A helical minibinder for an anti-sigma factor antagonist

The target was an anti-sigma factor antagonist from the Bacteroidota/Chlorobiota group: MNEKLQILKERTEDVEIIFVGGILDAHTAPILENSIKETIENGIVRIIFNLKDLEYISSAGLGVFMAFIEEIRNKNGDFKFAEMKEKIYSIFELLGFHLIFDILKSNDEAINYFKNNYLKKNEW

The starting design was a 90-residue minibinder: DNDEVKEAFELIKIGIAILKMAYPEYIEEEDEEEKKEILESLLKRIKSLRKLVLSYIKRFEENGEDEEVIEILKEVAKELKEAYKFLKKR

Predicted starting complex, target first:
Amino acid sequence: MNEKLQILKERTEDVEIIFVGGILDAHTAPILENSIKETIENGIVRIIFNLKDLEYISSAGLGVFMAFIEEIRNKNGDFKFAEMKEKIYSIFELLGFHLIFDILKSNDEAINYFKNNYLKKNEW
Amino acid sequence: DNDEVKEAFELIKIGIAILKMAYPEYIEEEDEEEKKEILESLLKRIKSLRKLVLSYIKRFEENGEDEEVIEILKEVAKELKEAYKFLKKR
């Protein structure tokens, strides 16, 4: 098997879940970049990155999230992370990703975070 | 070698960028209890990022890396220490 990074996408309402598995490094980062660009081009700005099968991430991989977050937030969207392994979470926590992103235990929790914010706006 | 130095600088840049993104939340927060929690988180992250920088300095000194690289990292560690002291007084 020659594939180092696996990308799968699922859409639920106005949220896209991008499953990222395997190795996210400088060589594979463009694959994720293109996947995010496609989602944004389709008009989706609420994205959950499910990292349950992510085994390794380099600075180049982390940089992909940083490269898109301002554009996403300027479009009133956001990134949320779900189900990452403890070793991946340790890297995210070390750099302070938890200060600017929601890092959650499940896709359902992340969807609910989007819905709660959305629900308050819809009441008014 | 050179790949490790590149990785170190990129990780440090990302950590600093995140601090810059998080700092406005502290400044704009009006609730005293929430403001305290955000400040504590910022102080923790500055301290942790400085620790990472210091660990790279030690590793690169042991590996015989270019003195210019090491001096840049020492300046970053110094700046993080000064940022920590500045915020802790607030």
């Amino acid at each position: 098997m020659n594939e180092k990074l696996q990308i799968l996408k699922e859409r639920t309402e106005d949220v896209e879940i991008i499953f990222v598995g395997g190795i996210l490094d400088a060589h594979t980062a463009p694959i994720l970049e293109n996947s995010i660009k496609e989602t944004i081009e389709n008009g989706i700005v609420r994205i959950i990155f499910n990292l349950k099968d992510l085994e390794y991430i380099s600075s180049a991989g982390l940089g992909v999230f940083m490269a898109f977050i301002e554009e996403i937030r300027n479009k009133n969207g956001d990134f949320k992370f779900a189900e990452m392994k403890e070793k991946i979470y340790s890297i995210f926590e070390l750099l302070g990703f938890h200060l600017i992103f929601d890092i959650l235990k499940s896709n359902d929790e992340a969807i609910n975070y989007f819905k709660n914010n959305y629900l308050k706006k819809n009441e008014w | 070698d050179n790949d490790e130095v590149k990785e170190a600088f990129e990780l440090i840049k990302i950590g600093i960028a995140i601090l810059k993104m998080a700092y406005p939340e502290y400044i704009e927060e009006e609730d005293e209890e929430e403001k305290k929690e955000i400040l504590e988180s910022l102080l923790k992250r500055i301290k942790s990022l400085r620790k990472l920088v210091l660990s790279y300095i030690k590793r690169f000194e042991e590996n015989g890396e270019d003195e210019e690289v090491i001096e840049i990292l020492k300046e970053v560690a110094k700046e993080l220490k000064e940022a920590y002291k500045f915020l802790k007084k607030r």

The site was a largely hydrophobic, mostly helical surface, with the target's Ser59, Leu62 and Met66 in one stretch and Glu93 to Ile100 in another. The binder's first helix laid Leu11, Ile14, Ile18, Met21 and Ala22 across it, while Glu7 hydrogen-bonded to the target's Ser59. From the second helix, Arg45 bonded to the backbone of the target's Glu93 and Leu94, and Leu52 rested on Leu94.

All structures and changes in binding were computed, with nothing measured in the laboratory. Each trial edited the best design so far, called the incumbent.

The first trial put isoleucine in place of Ala22, in the first helix, and was predicted to weaken binding. The larger side chain met the target's Leu99, as alanine had, while the binder's Ile14 lost contact with Ser59. These contacts offered no clear explanation, and the starting design remained the incumbent.

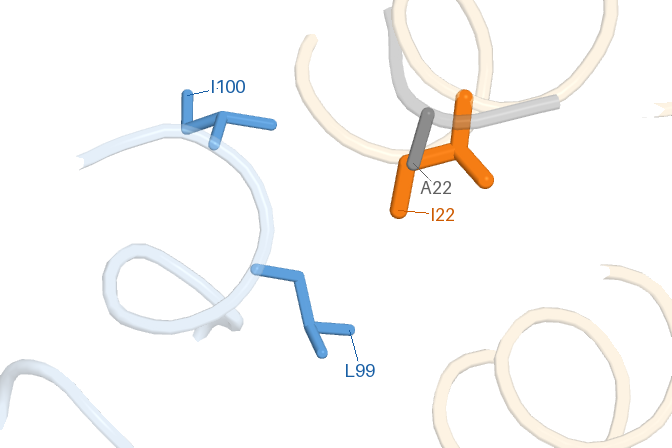
Isoleucine (orange) in place of Ala22 (gray), with the target's Leu99 and Ile100 (blue). Dashes in these pictures mark polar contacts in a single prediction; only those that persist from model to model count as bonds in the text.

Glycine in place of Glu10 and valine in place of Ile18, both in the first helix, were together predicted to boost binding. Position 10 only grazed the target's Ser59 before and after. Valine kept isoleucine's contacts with Met66, Gly96, Phe97 and Ile100 but gave up Leu95. The shorter side chain may have let the helix settle more comfortably, although neither edit could be credited alone. Both were carried forward.

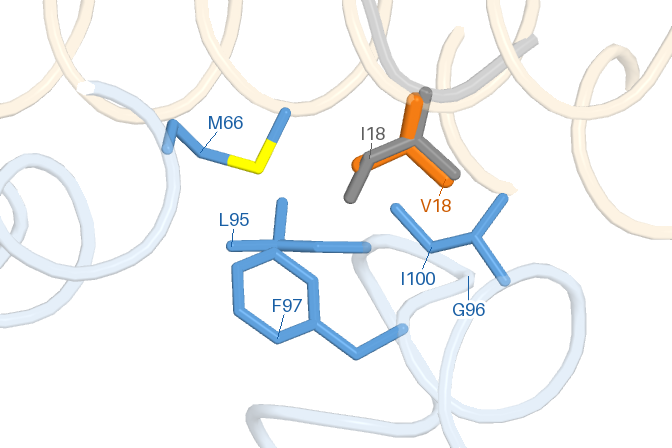
Valine in place of Ile18, with the target's Met66, Leu95, Gly96, Phe97 and Ile100.

Lysine in place of Val18, tyrosine in place of Ala22 and isoleucine in place of the second helix's Ser41 scored far below the incumbent. The variant could not be placed reliably on the target. Burying a charge where valine had lain against Met66, Phe97 and Ile100 was a plausible cause, but added bulk near the target's Leu99 could also have contributed. The edits were discarded.

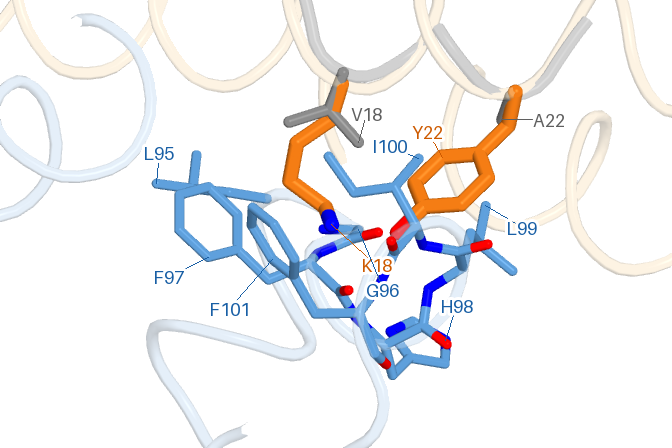
Lysine in place of Val18 and tyrosine in place of Ala22, laid onto the earlier pose beside target residues Leu95 to Phe101.

Tyrosine in place of Ile14 and phenylalanine in place of Ser48, one on each contacting helix, were predicted to diminish binding greatly. No trustworthy binding arrangement emerged. Ile14 had nestled among the target's Ser59, Leu62, Leu95 and Phe97, where an aromatic ring may not have fitted, while Ser48 had only brushed Leu94. The loss could not be assigned to either edit, and both were dropped.

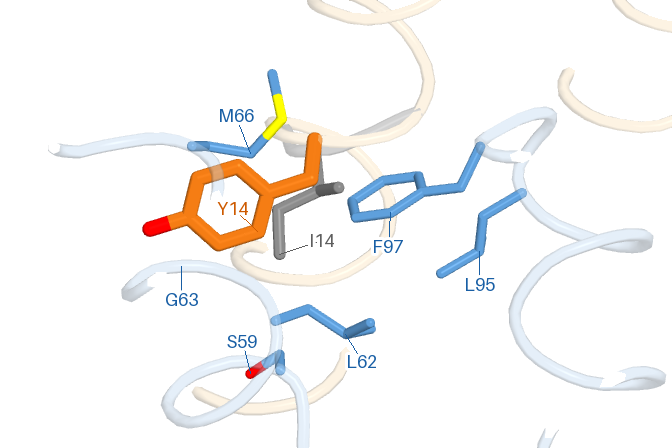
Tyrosine in place of Ile14, with the target's Ser59, Leu62, Gly63, Met66, Leu95 and Phe97.

Glutamine in place of Glu75, in the third helix, was predicted to be harmless. Neither side chain had a lasting contact with the target, so the charge there apparently mattered little. Like every edit that merely matched the incumbent, it was not kept.

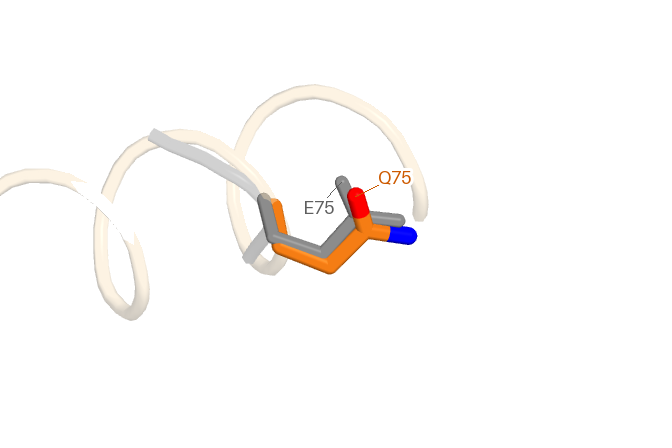
Glutamine in place of Glu75, with no target residue near enough to draw.

The next trial put valine in place of Ile14, alanine in place of Glu25 and tryptophan in place of Tyr26, all in the first helix, and scored level with the incumbent. Valine still reached the target's Leu62, Leu95 and Phe97 but not Ser59, and the binder's Leu11 lost Leu95. Position 25 gave up a faint contact with Leu99, and position 26 stayed out of the interface. A smaller aliphatic residue thus seemed acceptable at 14.

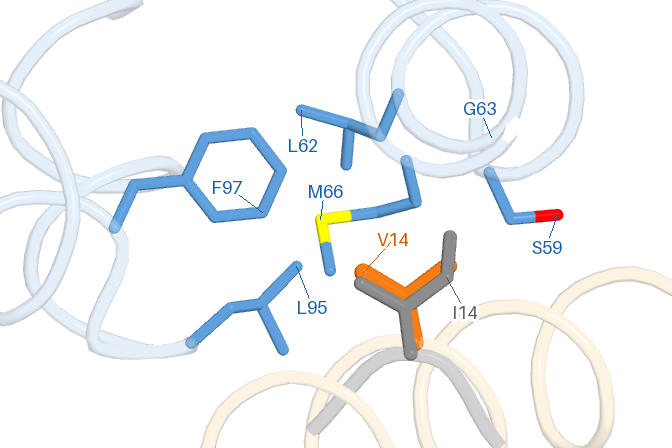
Valine in place of Ile14, with the target's Ser59, Leu62, Gly63, Met66, Leu95 and Phe97.

Lysine in place of Glu7 and valine in place of Ala17, in the same helix, were predicted to weaken binding. Glutamate had lain against the target's Ser58 and Ser59 and hydrogen-bonded to Ser59, including its backbone. Lysine, which donates hydrogen bonds but cannot accept them, held no steady contact. The binder adopted a different pose, in which Val17 met Leu95, whereas alanine had skimmed Met66. The pair was set aside.

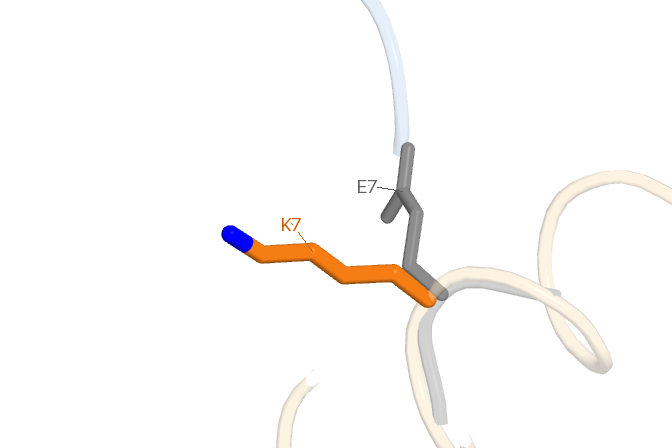
Lysine in place of Glu7, with the old binder laid onto the new pose and no target residue near enough to draw.

Histidine in place of Glu7, with arginine in place of Ser41, scored far below the incumbent and was rejected. The resulting complex was too uncertain for its contacts to be read. Histidine may have been a poor substitute for the carboxylate at the target's Ser59, but arginine also brought bulk and charge to a position near the hydrophobic Leu99.

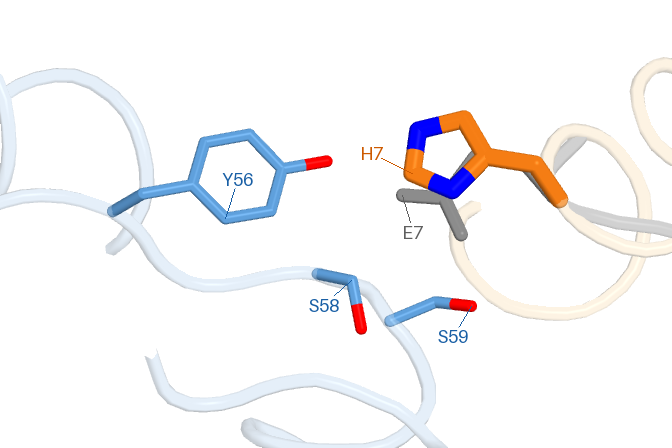
Histidine in place of Glu7, laid onto the earlier pose beside the target's Tyr56, Ser58 and Ser59.

Leucine in place of Ala22 and valine in place of the second helix's Leu42 were predicted to be harmless. Leu22 reached the target's Ile100 as well as Leu99, while position 42 lost its slight touch on Leu99. Elsewhere, the binder's Val18 parted from Met66 and its Arg45 from His98. Gains and losses may have cancelled, and the incumbent stood.

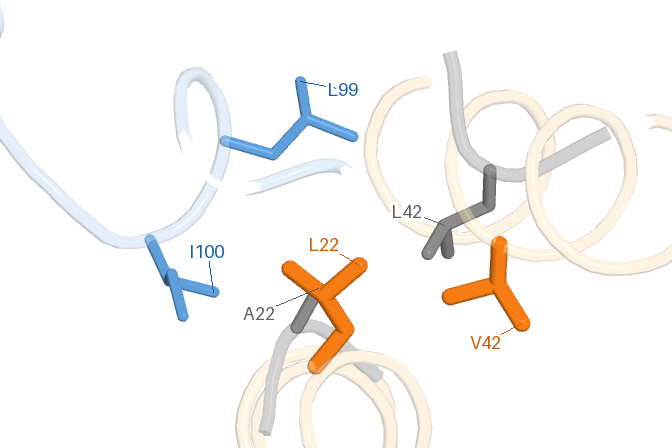
Leucine in place of Ala22 and valine in place of Leu42, with the target's Leu99 and Ile100.

Isoleucine in place of Ala22, alanine in place of Glu25 and lysine in place of Ser48 were predicted to strengthen binding. Ile22 kept the target's Leu99 and added Trp124, its last residue. The binder's Ile38 and Ser41 also met that tryptophan, and Ala25 grazed it. Lys48 had no steady partner, Val18 lost Met66, and Arg45 lost Gly96 and His98.

Covering the broad tryptophan ring may have outweighed these losses. Yet isoleucine at 22 had scored below the starting design when tried alone, so any benefit it brought apparently depended on the surrounding sequence. All three edits entered the incumbent.

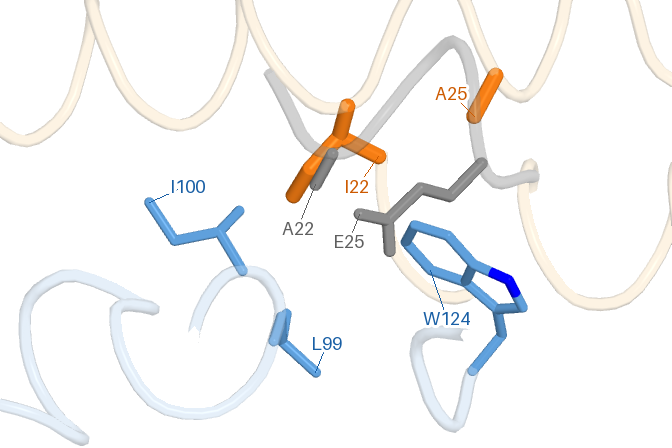
Isoleucine in place of Ala22 and alanine in place of Glu25, with the target's Leu99, Ile100 and Trp124.

Leucine in place of Glu7 was predicted to be very harmful. The hydrogen bonds to the target's Ser59 vanished, as did the contact with Ser58, leaving only a glancing touch on Ser59. This lone edit suggested that the carboxylate anchored the start of the first helix, consistent with the lysine and histidine trials. Glutamate stayed.

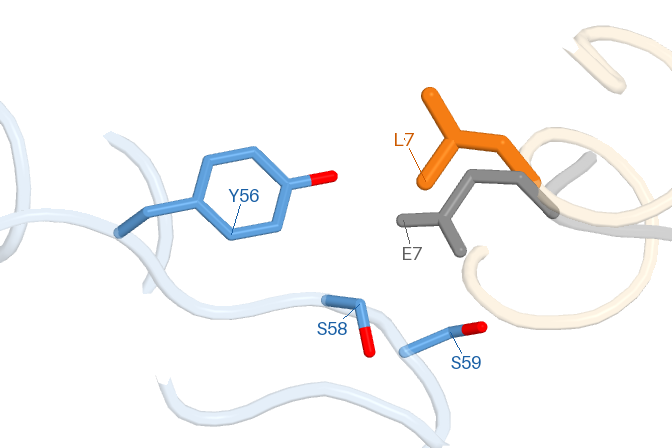
Leucine in place of Glu7, with the target's Tyr56, Ser58 and Ser59.

Isoleucine in place of Leu11 and arginine in place of Ala25 left predicted binding about the same. Ile11 lay on the target's Ser59 and Leu95 just as its isomer had. Arg25 leaned more fully on Trp124, and the binder's Ile22 gained Ile100. The extra contact brought no evident advantage, and neither edit was adopted.

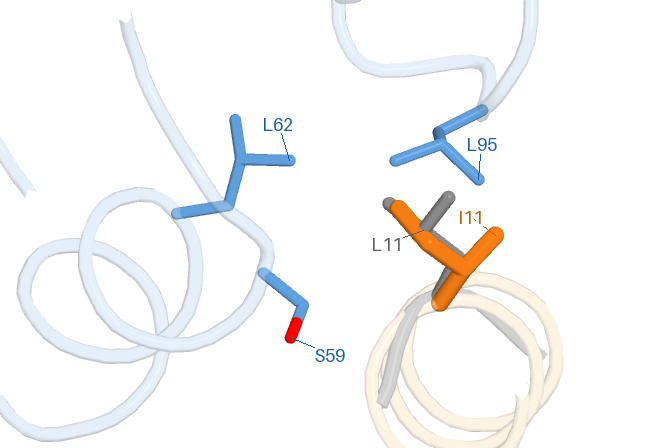
Isoleucine in place of Leu11, with the target's Ser59, Leu62 and Leu95.

Valine in place of Ile12, in the first helix, was predicted to be harmless. Although next to Leu11 in sequence, neither residue engaged the target, which probably explained why removing a carbon made no difference.

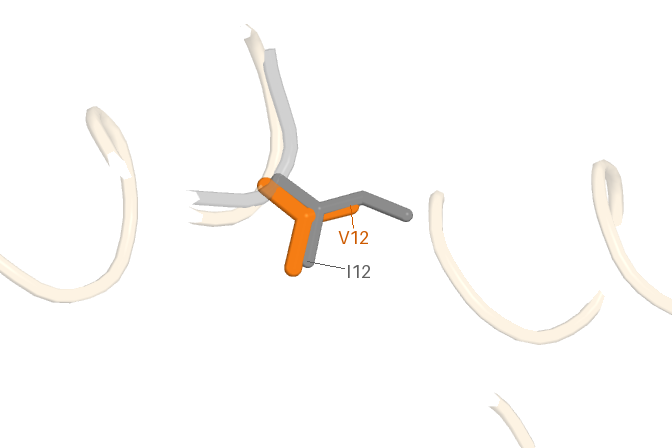
Valine in place of Ile12, with no target residue near enough to draw.

Leucine in place of Ser41 scored on a par with the incumbent. Serine had rested on the target's Trp124, whereas leucine rested on Leu99. The exchange of partners appeared to be an even one, and serine was retained.

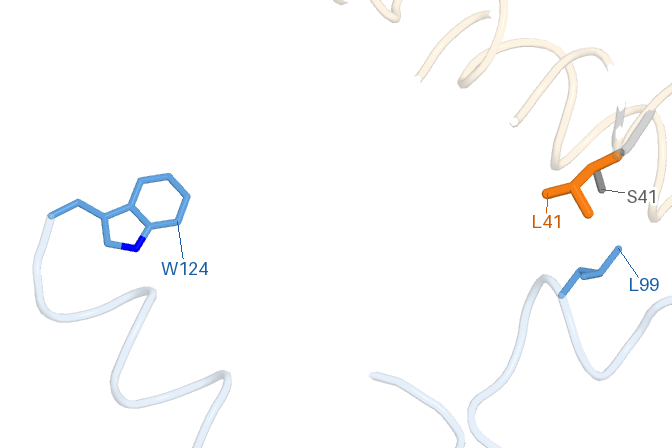
Leucine in place of Ser41, with the target's Leu99 and Trp124.

Glutamate in place of the binder's Arg59, in the second helix, was predicted neither to boost nor to diminish binding. The position lay outside the interface, where even a charge reversal seemed tolerable.

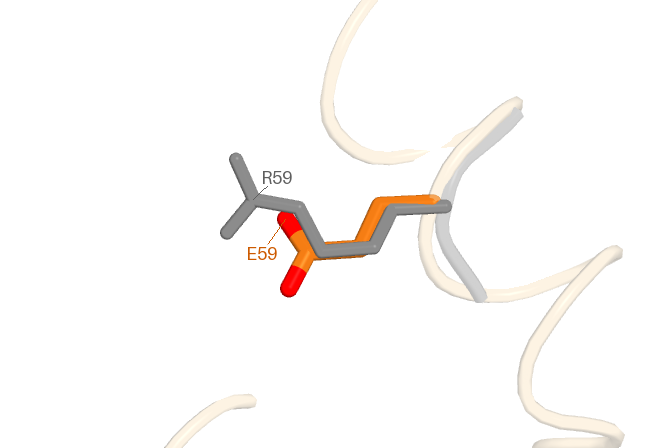
Glutamate in place of Arg59, with no target residue near enough to draw.

Glutamine in place of Arg45, in the second helix, was predicted to boost binding. Arginine had hydrogen-bonded to the backbone of the target's Glu93 and Leu94 and lain against Leu99. Glutamine kept the Leu94 bond and the Leu99 contact, released Glu93 and added Gly96. The binder's Val18 regained Met66 and Leu95, and its Ser41 met Leu99. The shorter, neutral amide may have satisfied the backbone while letting the hydrophobic faces close together. The edit was carried forward.

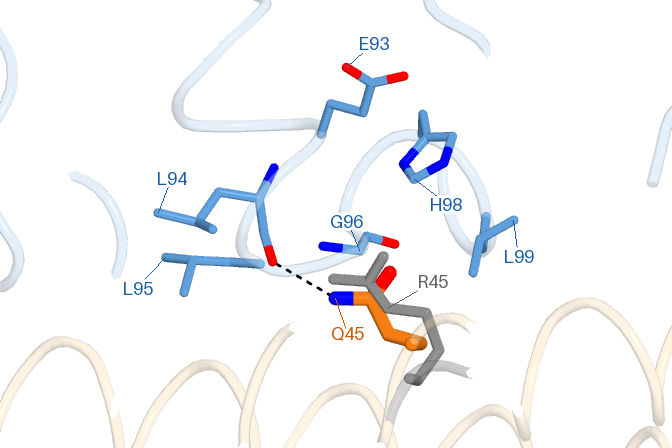
Glutamine in place of Arg45, with the target's Glu93, Leu94, Leu95, Gly96, His98 and Leu99.

Serine in place of Ala17 and lysine in place of Glu34, in the first and second helices respectively, were predicted to be harmless. Serine skimmed the target's Met66 as alanine had, and position 34 remained clear of the target. Both seemed too peripheral for these changes to matter.

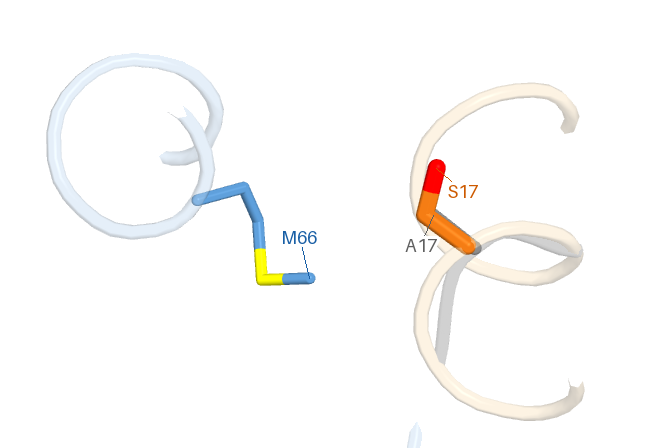
Serine in place of Ala17, with the target's Met66.

Threonine in place of Lys48 and lysine in place of the terminal Arg90 scored about the same as the incumbent. In that incumbent, Lys48 had come to hydrogen-bond to the backbone of the target's Glu93 and lie against Leu94. Threonine kept only the Leu94 contact, suggesting that the bond was dispensable. Position 90 stayed away from the interface, and neither edit was kept.

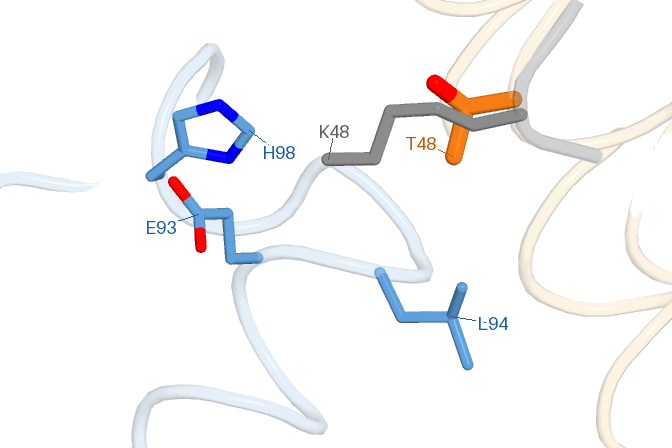
Threonine in place of Lys48, with the target's Glu93, Leu94 and His98.

The best design overall was the one obtained with glutamine at 45, which also carried Gly10, Val18, Ile22, Ala25 and Lys48. It scored far above the starting design, with a confidently predicted interface.

Its sequence was: DNDEVKEAFGLIKIGIAVLKMIYPAYIEEEDEEEKKEILESLLKQIKKLRKLVLSYIKRFEENGEDEEVIEILKEVAKELKEAYKFLKKR

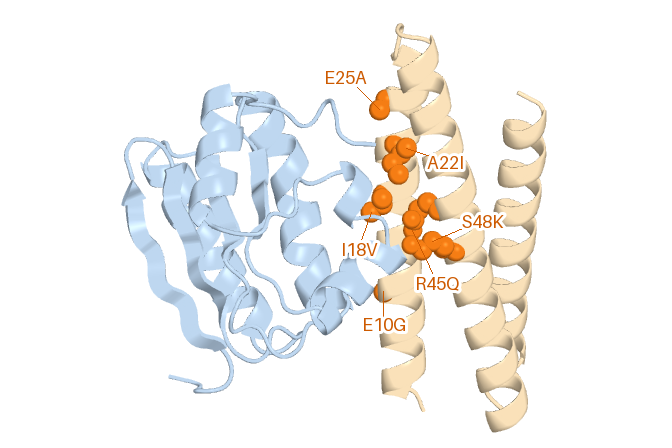
The final complex, with the target pale blue, the binder pale orange and side chains that differ from the start as orange spheres.

The predictions favored a strip of aliphatic side chains with polar anchors at its edges. The clearest preference was for glutamate at binder position 7, hydrogen-bonded to the target's Ser59. Along the first helix, leucine or isoleucine at 11 covered Ser59 and Leu95, isoleucine or valine at 14 met Leu62, Leu95 and Phe97, and Val18 and Met21 covered Met66 and Ile100. Ile22 reached Leu99, Ile100 and Trp124, though it was favored only in company with other edits. On the second helix, Ile38 met Trp124, glutamine was preferred to arginine at 45 for bonding to the Leu94 backbone, and Leu52 and either lysine or threonine at 48 lay on Leu94.

The predictions argued most firmly against replacing Glu7. Evidence from combined edits also cautioned against a charge at 18, arginine at 41 and aromatic bulk at 14, 22 or 48, while the edits tried away from the interface offered no predicted gain.